Nanobody variants against a PepSY domain-containing protein

A tryptophan in a helix near the start of the chain was the landmark of this site, which also took in an acidic stretch of strands and a largely hydrophobic strand. The target was a PepSY domain-containing protein from Gammaproteobacteria, and the binder was a 120-residue nanobody. All structures and effects on binding here are a prediction model's estimates, presumably reasonable but never measured.

Target sequence: MLLLVGSAVGDQPWESLHGEVRRGEVVPLDTILDWLEAHYIGDVLEVEVEREDGYVEYEIKLLGPQGQVVEFEFDGHNGQLMAIEGVRINDMRR

Starting design: QLQLVESGGGLVQPGGSLRLSCEASGFNAEYHFMGWYRQAPGKQRELVAYISVDGETNYADSVKGRFTISRDNAKNTVYLQMNSLRPEDTAIYYCAKLVIRGGRVKYAYWGKGTPVTVSS

Computed backbone of the complex, before any changes:
């Protein structure tokens, strides 16, 4: 069965529930990487820093011990883990 | 292929309770923001609850204190416990995988929904 994708709108109650993001302040990449090393097993393959409308996001790919490439997505302003994409993610948890 | 299947809706009297279930397949729901939307007749679809990757929960003011979102990672399933139901909670309820970018829901992927009717 095909999942129907609805349009995303930036004015959703989600944004008001999450609070206002402070501009100009970002969590240093090293802090994100230290957290990741503390919680997940893997070698860093790639780090991407995305900037859009004053928001910063970190996208980090790890190579796991079973050869899996797993991508971690962090909010750059509060360091919150937003998503993990990949397979066998649980096998990389410390 | 990504799939979300909602169940558990039905007819209930005001003050009653229902528990909605959403079984995910094709992705690991544990590692994404997941939420519940509802759409009442003649109204826009609205987000009523979400749960983060870290398990933090948030609720729309209209349901706060009455609804609880949770998940069972072993079953790849997300729940919405709805208590103290009111006629205004009548809607089709949709489970959703949320893609957040720039502090906003950029995309929502949702299933066909499960209808809930609260009536005497």
């Amino acid at each position: 069965m095909l999942l129907l994708v609805g349009s995303a709108v930036g004015d959703q109650p989600w944004e008001s529930l999450h609070g206002e993001v402070r501009r100009g302040e970002v969590v240093p990449l090293d802090t994100i990487l230290d957290w990741l090393e503390a919680h997940y097993i893997g070698d860093v393959l790639e780090v991407e820093v995305e900037r859009e409308d004053g928001y910063v996001e970190y996208e980090i790919k790890l190579l796991g011990p079973q050869g899996q490439v797993v991508e971690f997505e962090f909010d750059g302003h509060n360091g919150q883990l937003m998503a993990i994409e990949g397979v066998r993610i649980n096998d990389m948890r410390r | 292929q990504l799939q979300l299947v909602e169940s558990g809706g039905g007819l209930v009297q005001p003050g009653g309770s229902l528990r909605l279930s959403c079984e995910a397949s094709g992705f690991n729901a544990e590692y994404h923001f997941m939420g519940w939307y509802r759409q009442a007749p003649g109204k826009q679809r609205e987000l009523v609850a979400y749960i983060s990757v870290d398990g933090e929960t948030n609720y729309a003011d209209s349901v706060k204190g009455r609804f609880t979102i949770s998940r069972d990672n072993a079953k790849n399933t997300v729940y919405l416990q709805m208590n103290s139901l009111r006629p205004e909670d009548t809607a089709i309820y949709y489970c959703a995988k949320l893609v957040i970018r720039g502090g906003r829901v950029k995309y929502a992927y949702w299933g066909k929904g499960t209808p809930v009717t609260v009536s005497s």

Numbering is sequential along each chain and follows no antibody scheme. At the start, the binder's L47 and Y50 lay against that tryptophan, target W14. Binder F33, V53 and I100 gathered around target M82, and binder R101 formed salt bridges with target E57 and E73. Each variant was made from the best design so far.

The first variant was G102F in CDR3, where the glycine only grazed target Y55. Predicted affinity was raised, and the mutation was kept. The phenylalanine lay against target E50, R51, E52, Y55 and E57, with a backbone hydrogen bond to E57. Binder R101 gained a salt bridge to target E50, and binder G103 a backbone hydrogen bond to target W14. The ring probably settled the loop by covering the tyrosine and the nonpolar stems of the charged side chains.

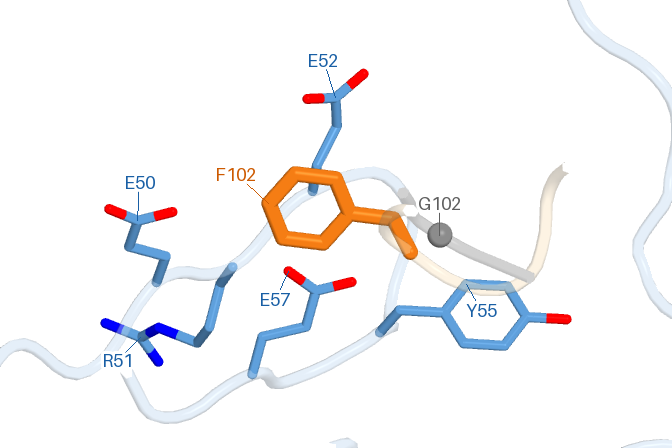
G102F beside target E50, R51, E52, Y55 and E57, with the old side chain gray, the new one orange and target residues blue. Each close-up shows one of several predicted models, with close polar atoms joined by dashes; the text follows the consensus of the predictions, so the two can differ.

Y31D+V105L changed a CDR1 tyrosine that touched target I84, I89, N90 and R93, and a CDR3 valine that met target Q12 and W14. Modelled binding improved, and both mutations were carried forward. D31 kept the backbone hydrogen bond to target I84 and formed a salt bridge with R93, while L105 added contact with target V9. Either the charge pairing or the longer hydrophobic side chain could have helped.

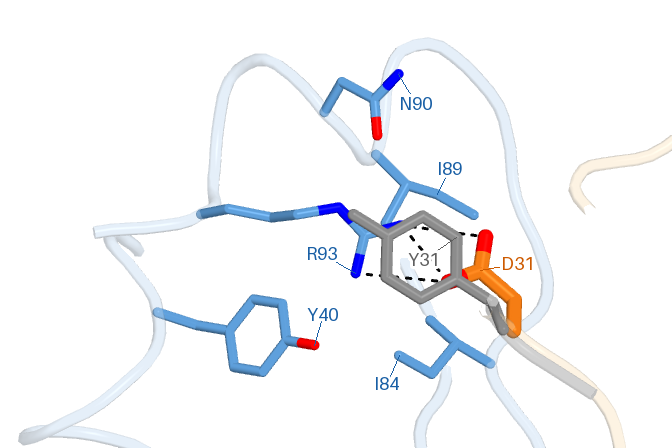
Y31D with target I84, I89, N90 and R93.

F102G removed the ring lying across target E50, R51, E52, Y55 and E57. The computed verdict was a greatly impaired binder. The glycine kept the backbone hydrogen bond to target E57, but binder G103 and R104 lost their hydrogen bonds to target W14 and D11, suggesting that the ring also held its neighbors in place.

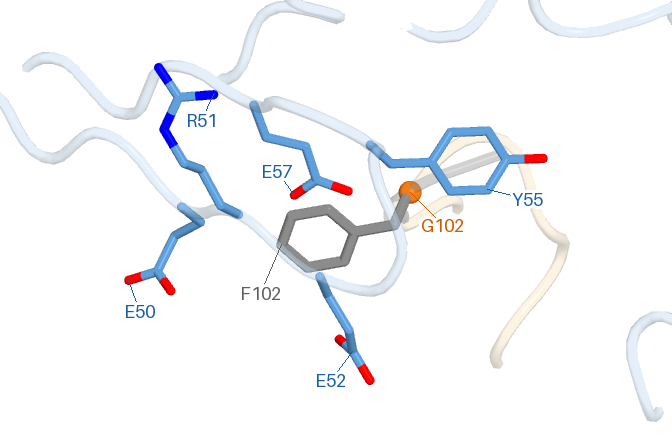
F102G with target E50, R51, E52, Y55 and E57.

A29V+D31N+F102G combined removal of that ring with mutations in CDR1, where A29 had no steady contact and D31 paired with target R93. Relative to the best design so far, predicted affinity was sharply lowered. V29 found no partner, N31 offered R93 a hydrogen bond in place of the salt bridge, and G102 kept only its backbone bond. The missing ring alone could account for the drop.

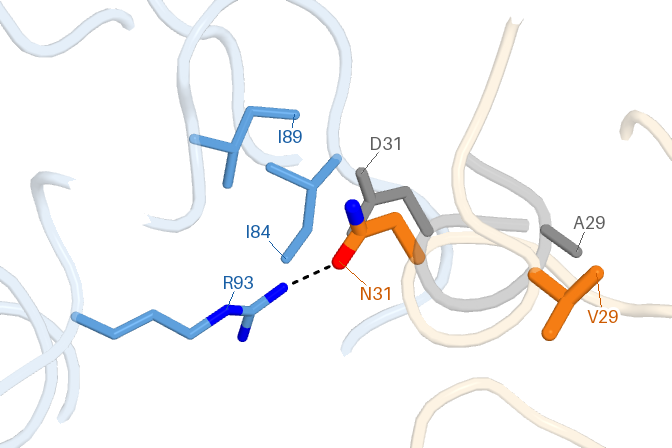
D31N and A29V with target I84, I89 and R93.

R101Y replaced the CDR3 arginine that bridged target E50, E57 and E73. Predicted binding deteriorated greatly. The binder could not be placed reliably, so no new contacts could be read. A neutral ring was presumably a poor substitute for a positive charge among clustered carboxylates.

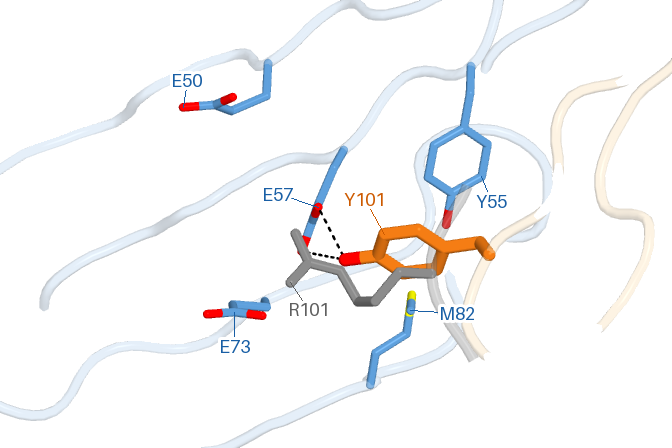
R101Y with target E50, E57 and E73.

D31E+D54I lengthened the partner of target R93 and replaced a CDR2 aspartate that brushed target W35, Q80 and L81. The prediction was a much weaker binder. I54 rested on target W35, while E31 held target I84 and I89 but lost the salt bridge. Side-chain length may matter at position 31, though the two mutations were not separated.

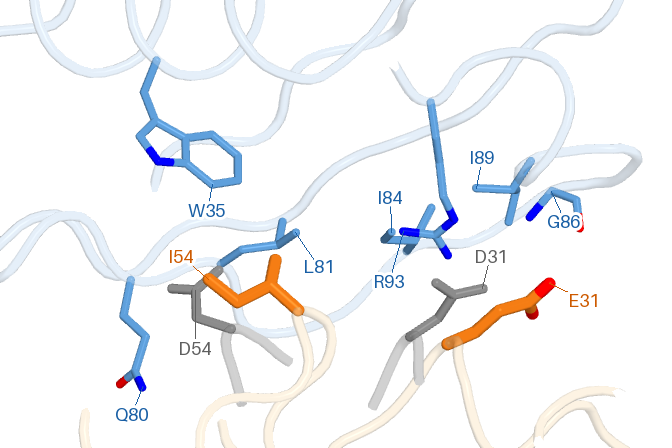
D31E and D54I with target W35, I84, I89 and R93.

D54E alone extended that loosely engaged CDR2 aspartate. Expected affinity was about unchanged, and the mutation was not kept. The glutamate reached target W35 and L81 and hydrogen bonded to the L81 backbone. Binder Q1 and W110 lost contacts near the target's N terminus, perhaps offsetting the gain.

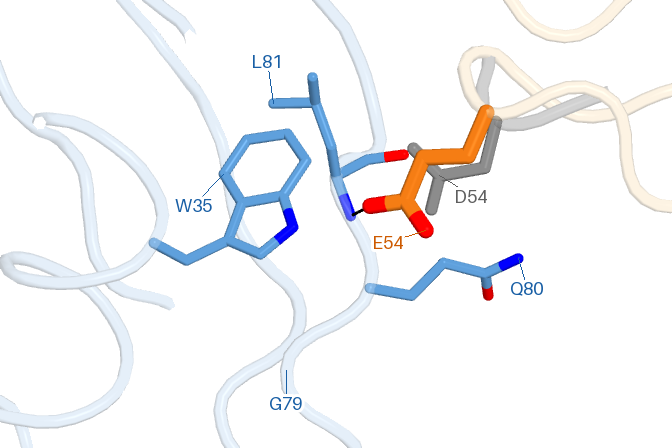
D54E with target W35, Q80 and L81.

D54H+I100E changed the same aspartate and the CDR3 isoleucine that sat against target W14 and M82. Computed binding deteriorated severely. No dependable arrangement of the complex emerged. Putting a carboxylate into that hydrophobic contact was the likelier cause, although the histidine may have contributed.

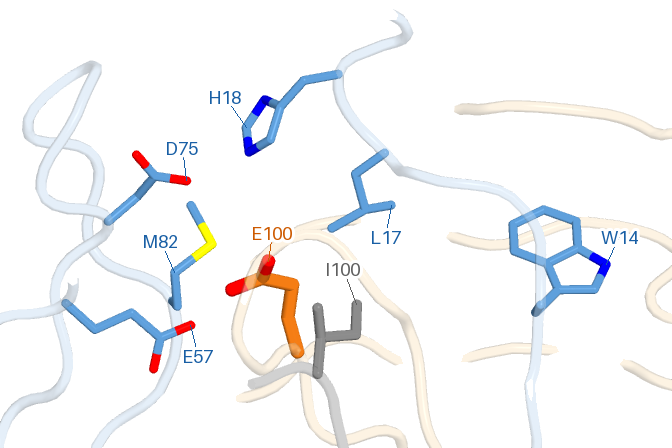
I100E with target W14, L17, E57 and M82.

F33P replaced the CDR1 phenylalanine resting on target M82. The modelled verdict was a badly impaired binder. Proline hardly reached M82, and CDR3 lost contacts with target V9, D11 and Q12. Both the lost hydrophobic cover and proline's constrained backbone may have mattered.

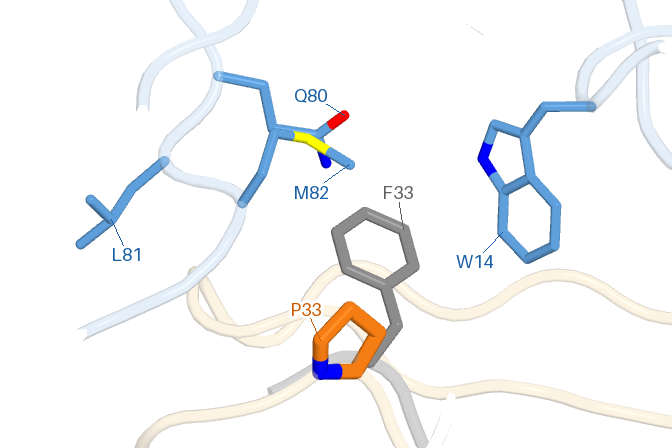
F33P with target W14, Q80 and M82.

N28D put a charge on a CDR1 residue in glancing contact with target N90 and R93. Predicted affinity was neither clearly raised nor lowered, and N28 stayed. The aspartate made no lasting contact, so it probably sat too far out to pair with R93.

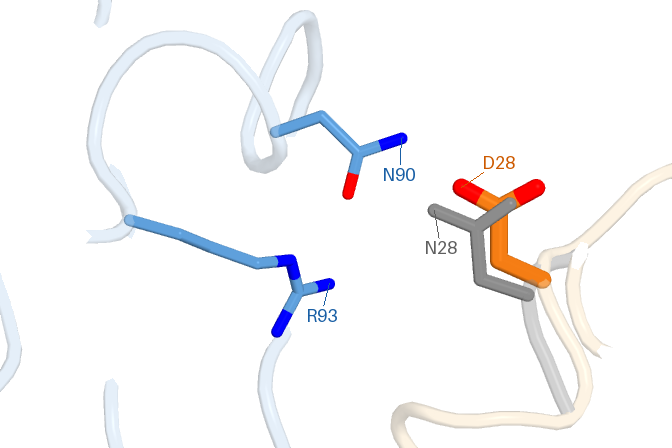
N28D with target N90 and R93.

D31Y+F102G+L105I altered the partner of target R93, the ring over target Y55, and the leucine against target V9 and W14. Modelled binding deteriorated greatly. Y31 hydrogen bonded to target N90 and R93, G102 only skimmed its patch, and I105 made just faint contact with target A8. CDR3 seemed to have loosened, as ring loss alone had suggested.

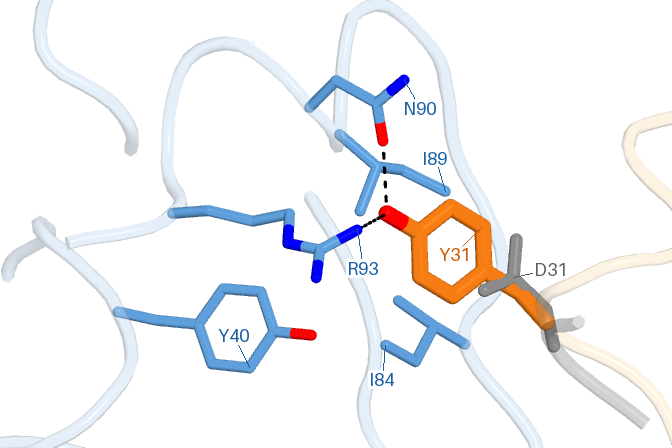
D31Y with target I84, I89, N90 and R93.

D54L+F102G+L105V changed the aspartate near target W35 along with the same CDR3 ring and leucine. The result was a far poorer predicted binder. The binder shifted on the target, with L54 against target W35 and V105 against W14, but without the backbone bond to Q12. The likely cost of F102G obscured any effect of the other two.

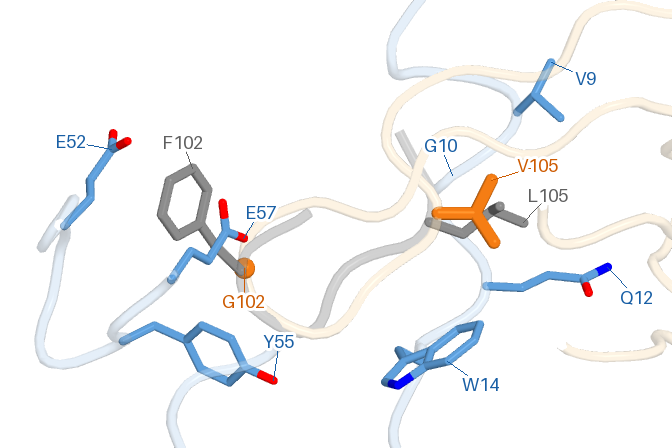
F102G and L105V with target Q12, W14, Y55 and E57.

F33L+R104V replaced the phenylalanine on target M82 and a CDR3 arginine that paired with target D11 and lay along Q12 and P13. Computed affinity was lowered. L33 touched target W14 and M82 and gained a backbone hydrogen bond to M82, whereas V104 scarcely met the target. The contacts pointed to the lost arginine, but neither mutation was tested alone.

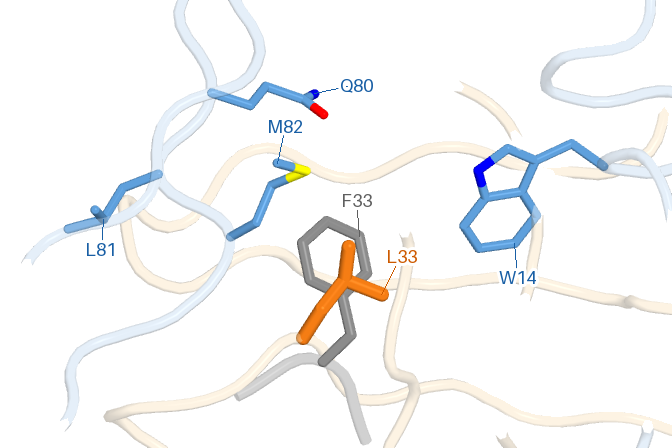
F33L with target W14, Q80 and M82.

A29V+S52A+D54E involved peripheral residues: A29 had no steady contact, S52 in CDR2 grazed target Q80, and D54 brushed target W35, Q80 and L81. Predicted binding improved, and this became the best design so far. E54 settled against W35 and L81, while V29 and A52 gained nothing. Since D54E alone had made little difference, the contacts did not explain the improvement.

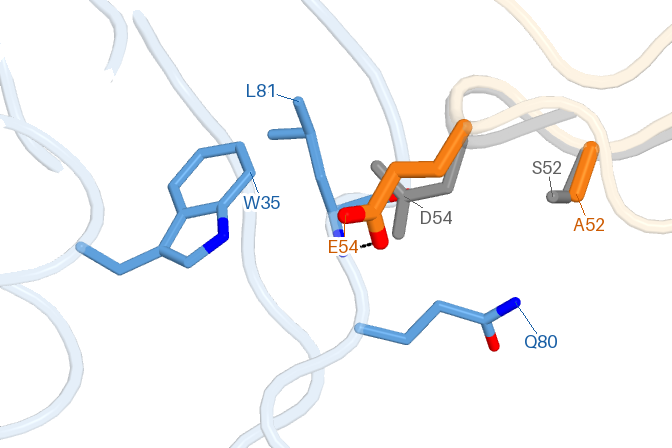
D54E and S52A with target W35, Q80 and L81.

E54S+F102Y+G103L changed the glutamate on target W35 and L81, the CDR3 ring, and the glycine bonded to the backbone of target W14. The computed verdict was an impaired binder. Y102 kept the ring contacts and hydrogen bonded to target E50, and L103 reached target V21 and Y55. However, S54 let go of W35 and L81, and binder Y50 lost target H18. Those losses may have outweighed the additions.

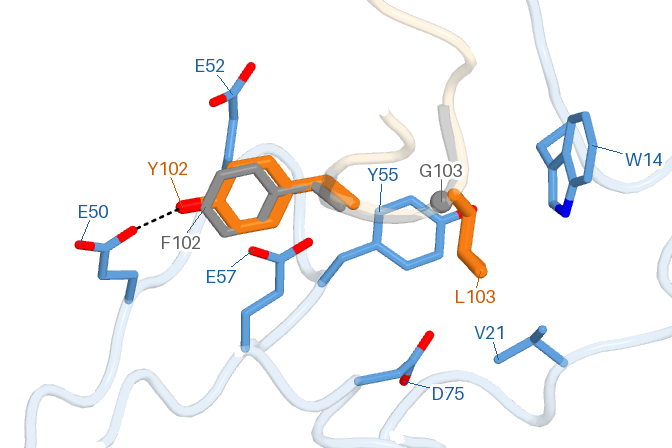
F102Y and G103L with target W14, V21, E50 and Y55.

F33T+R101Y replaced the phenylalanine now touching target W14, Q80 and M82, and the arginine in the target's glutamate cluster. Expected affinity fell steeply. T33 hydrogen bonded to the backbone of target M82, but Y101 only grazed target E57. The lost salt bridges were probably enough, given the result for R101Y alone.

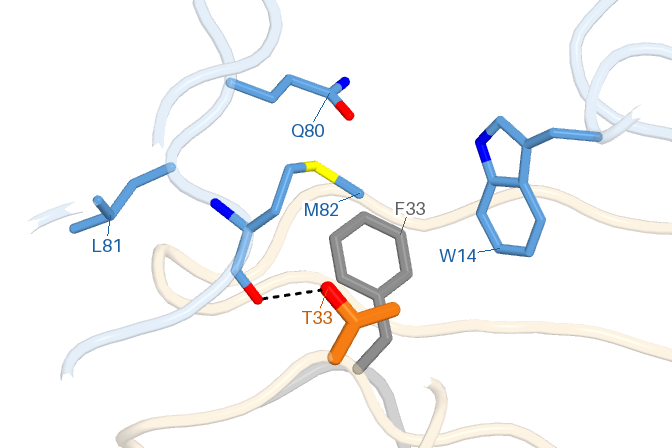
F33T with target W14, Q80 and M82.

F102G was tried again in the updated design, where the ring still covered the patch around target Y55. Modelled binding again deteriorated greatly. The backbone bond to target E57 survived, but binder G103 and R104 lost the same hydrogen bonds as before, supporting the view that the ring organized the loop.

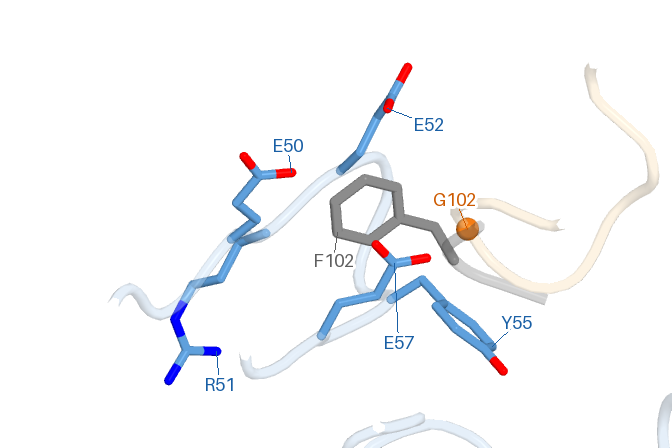
F102G with target E50, R51, E52, Y55 and E57.

D31Y+F102G+L105V restored the starting residues at positions that contacted target R93, Y55 and W14, respectively. The prediction was a strongly impaired binder. Y31 traded the salt bridge for hydrogen bonds, G102 kept only its backbone bond, and V105 lost the bond to target Q12. Binder L47 and L98 also left target W14. Ring removal could again explain much of this.

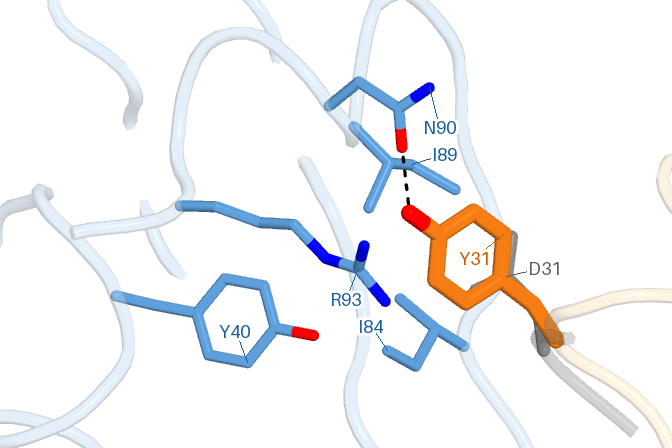
D31Y with target I84, I89, N90 and R93.

R104K replaced the arginine that bonded to target D11 and lay along Q12 and P13. Predicted affinity stayed about level, and R104 was retained. The lysine touched D11 without the salt bridge or hydrogen bond, so those particular bonds appeared dispensable, at least with a long, positive side chain in place.

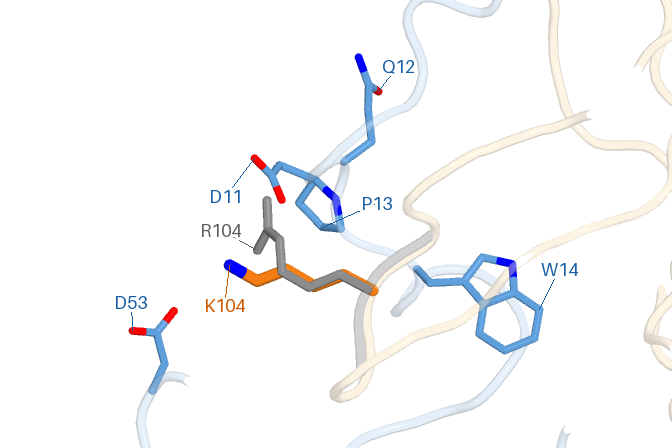
R104K with target D11, Q12 and P13.

The best design overall was A29V+Y31D+S52A+D54E+G102F+V105L. It was predicted to bind far better than the starting design, with a confidently modelled interface.

Final design: QLQLVESGGGLVQPGGSLRLSCEASGFNVEDHFMGWYRQAPGKQRELVAYIAVEGETNYADSVKGRFTISRDNAKNTVYLQMNSLRPEDTAIYYCAKLVIRFGRLKYAYWGKGTPVTVSS

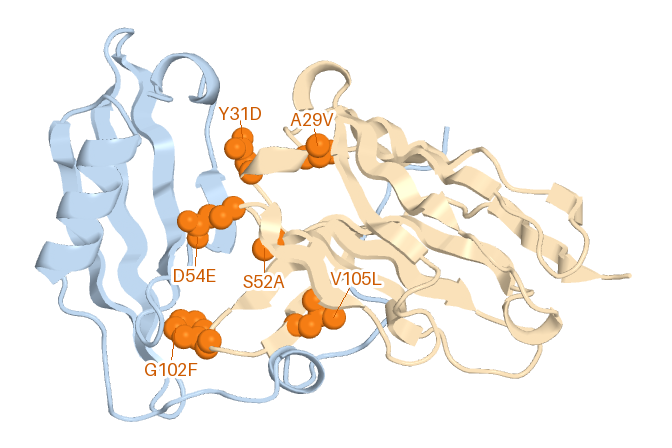
The final complex, with the target pale blue, the binder pale orange and side chains that differ from the start as orange spheres.

For this target, the predictions favor above all a CDR3 with arginine at 101, facing target E50, E57 and E73, and phenylalanine at 102, lying over the patch around target Y55. They also favor hydrophobic cover for target W14 and M82, supplied by binder F33 and I100, with L47, Y50, L98 and L105 further surrounding the tryptophan. Aspartate at binder 31, paired with target R93, and glutamate at 54, against target W35 and L81, belong to the favored design, though they, like L105, came in only through combinations. Binder position 104 accepts arginine or lysine.

The predictions most clearly disfavor glycine at binder 102, tyrosine at 101 and proline at 33. On the weaker evidence of combined mutations, they also argue against an acid at 100, a small hydrophobic residue at 104, and changes at 31 that give up the salt bridge to target R93.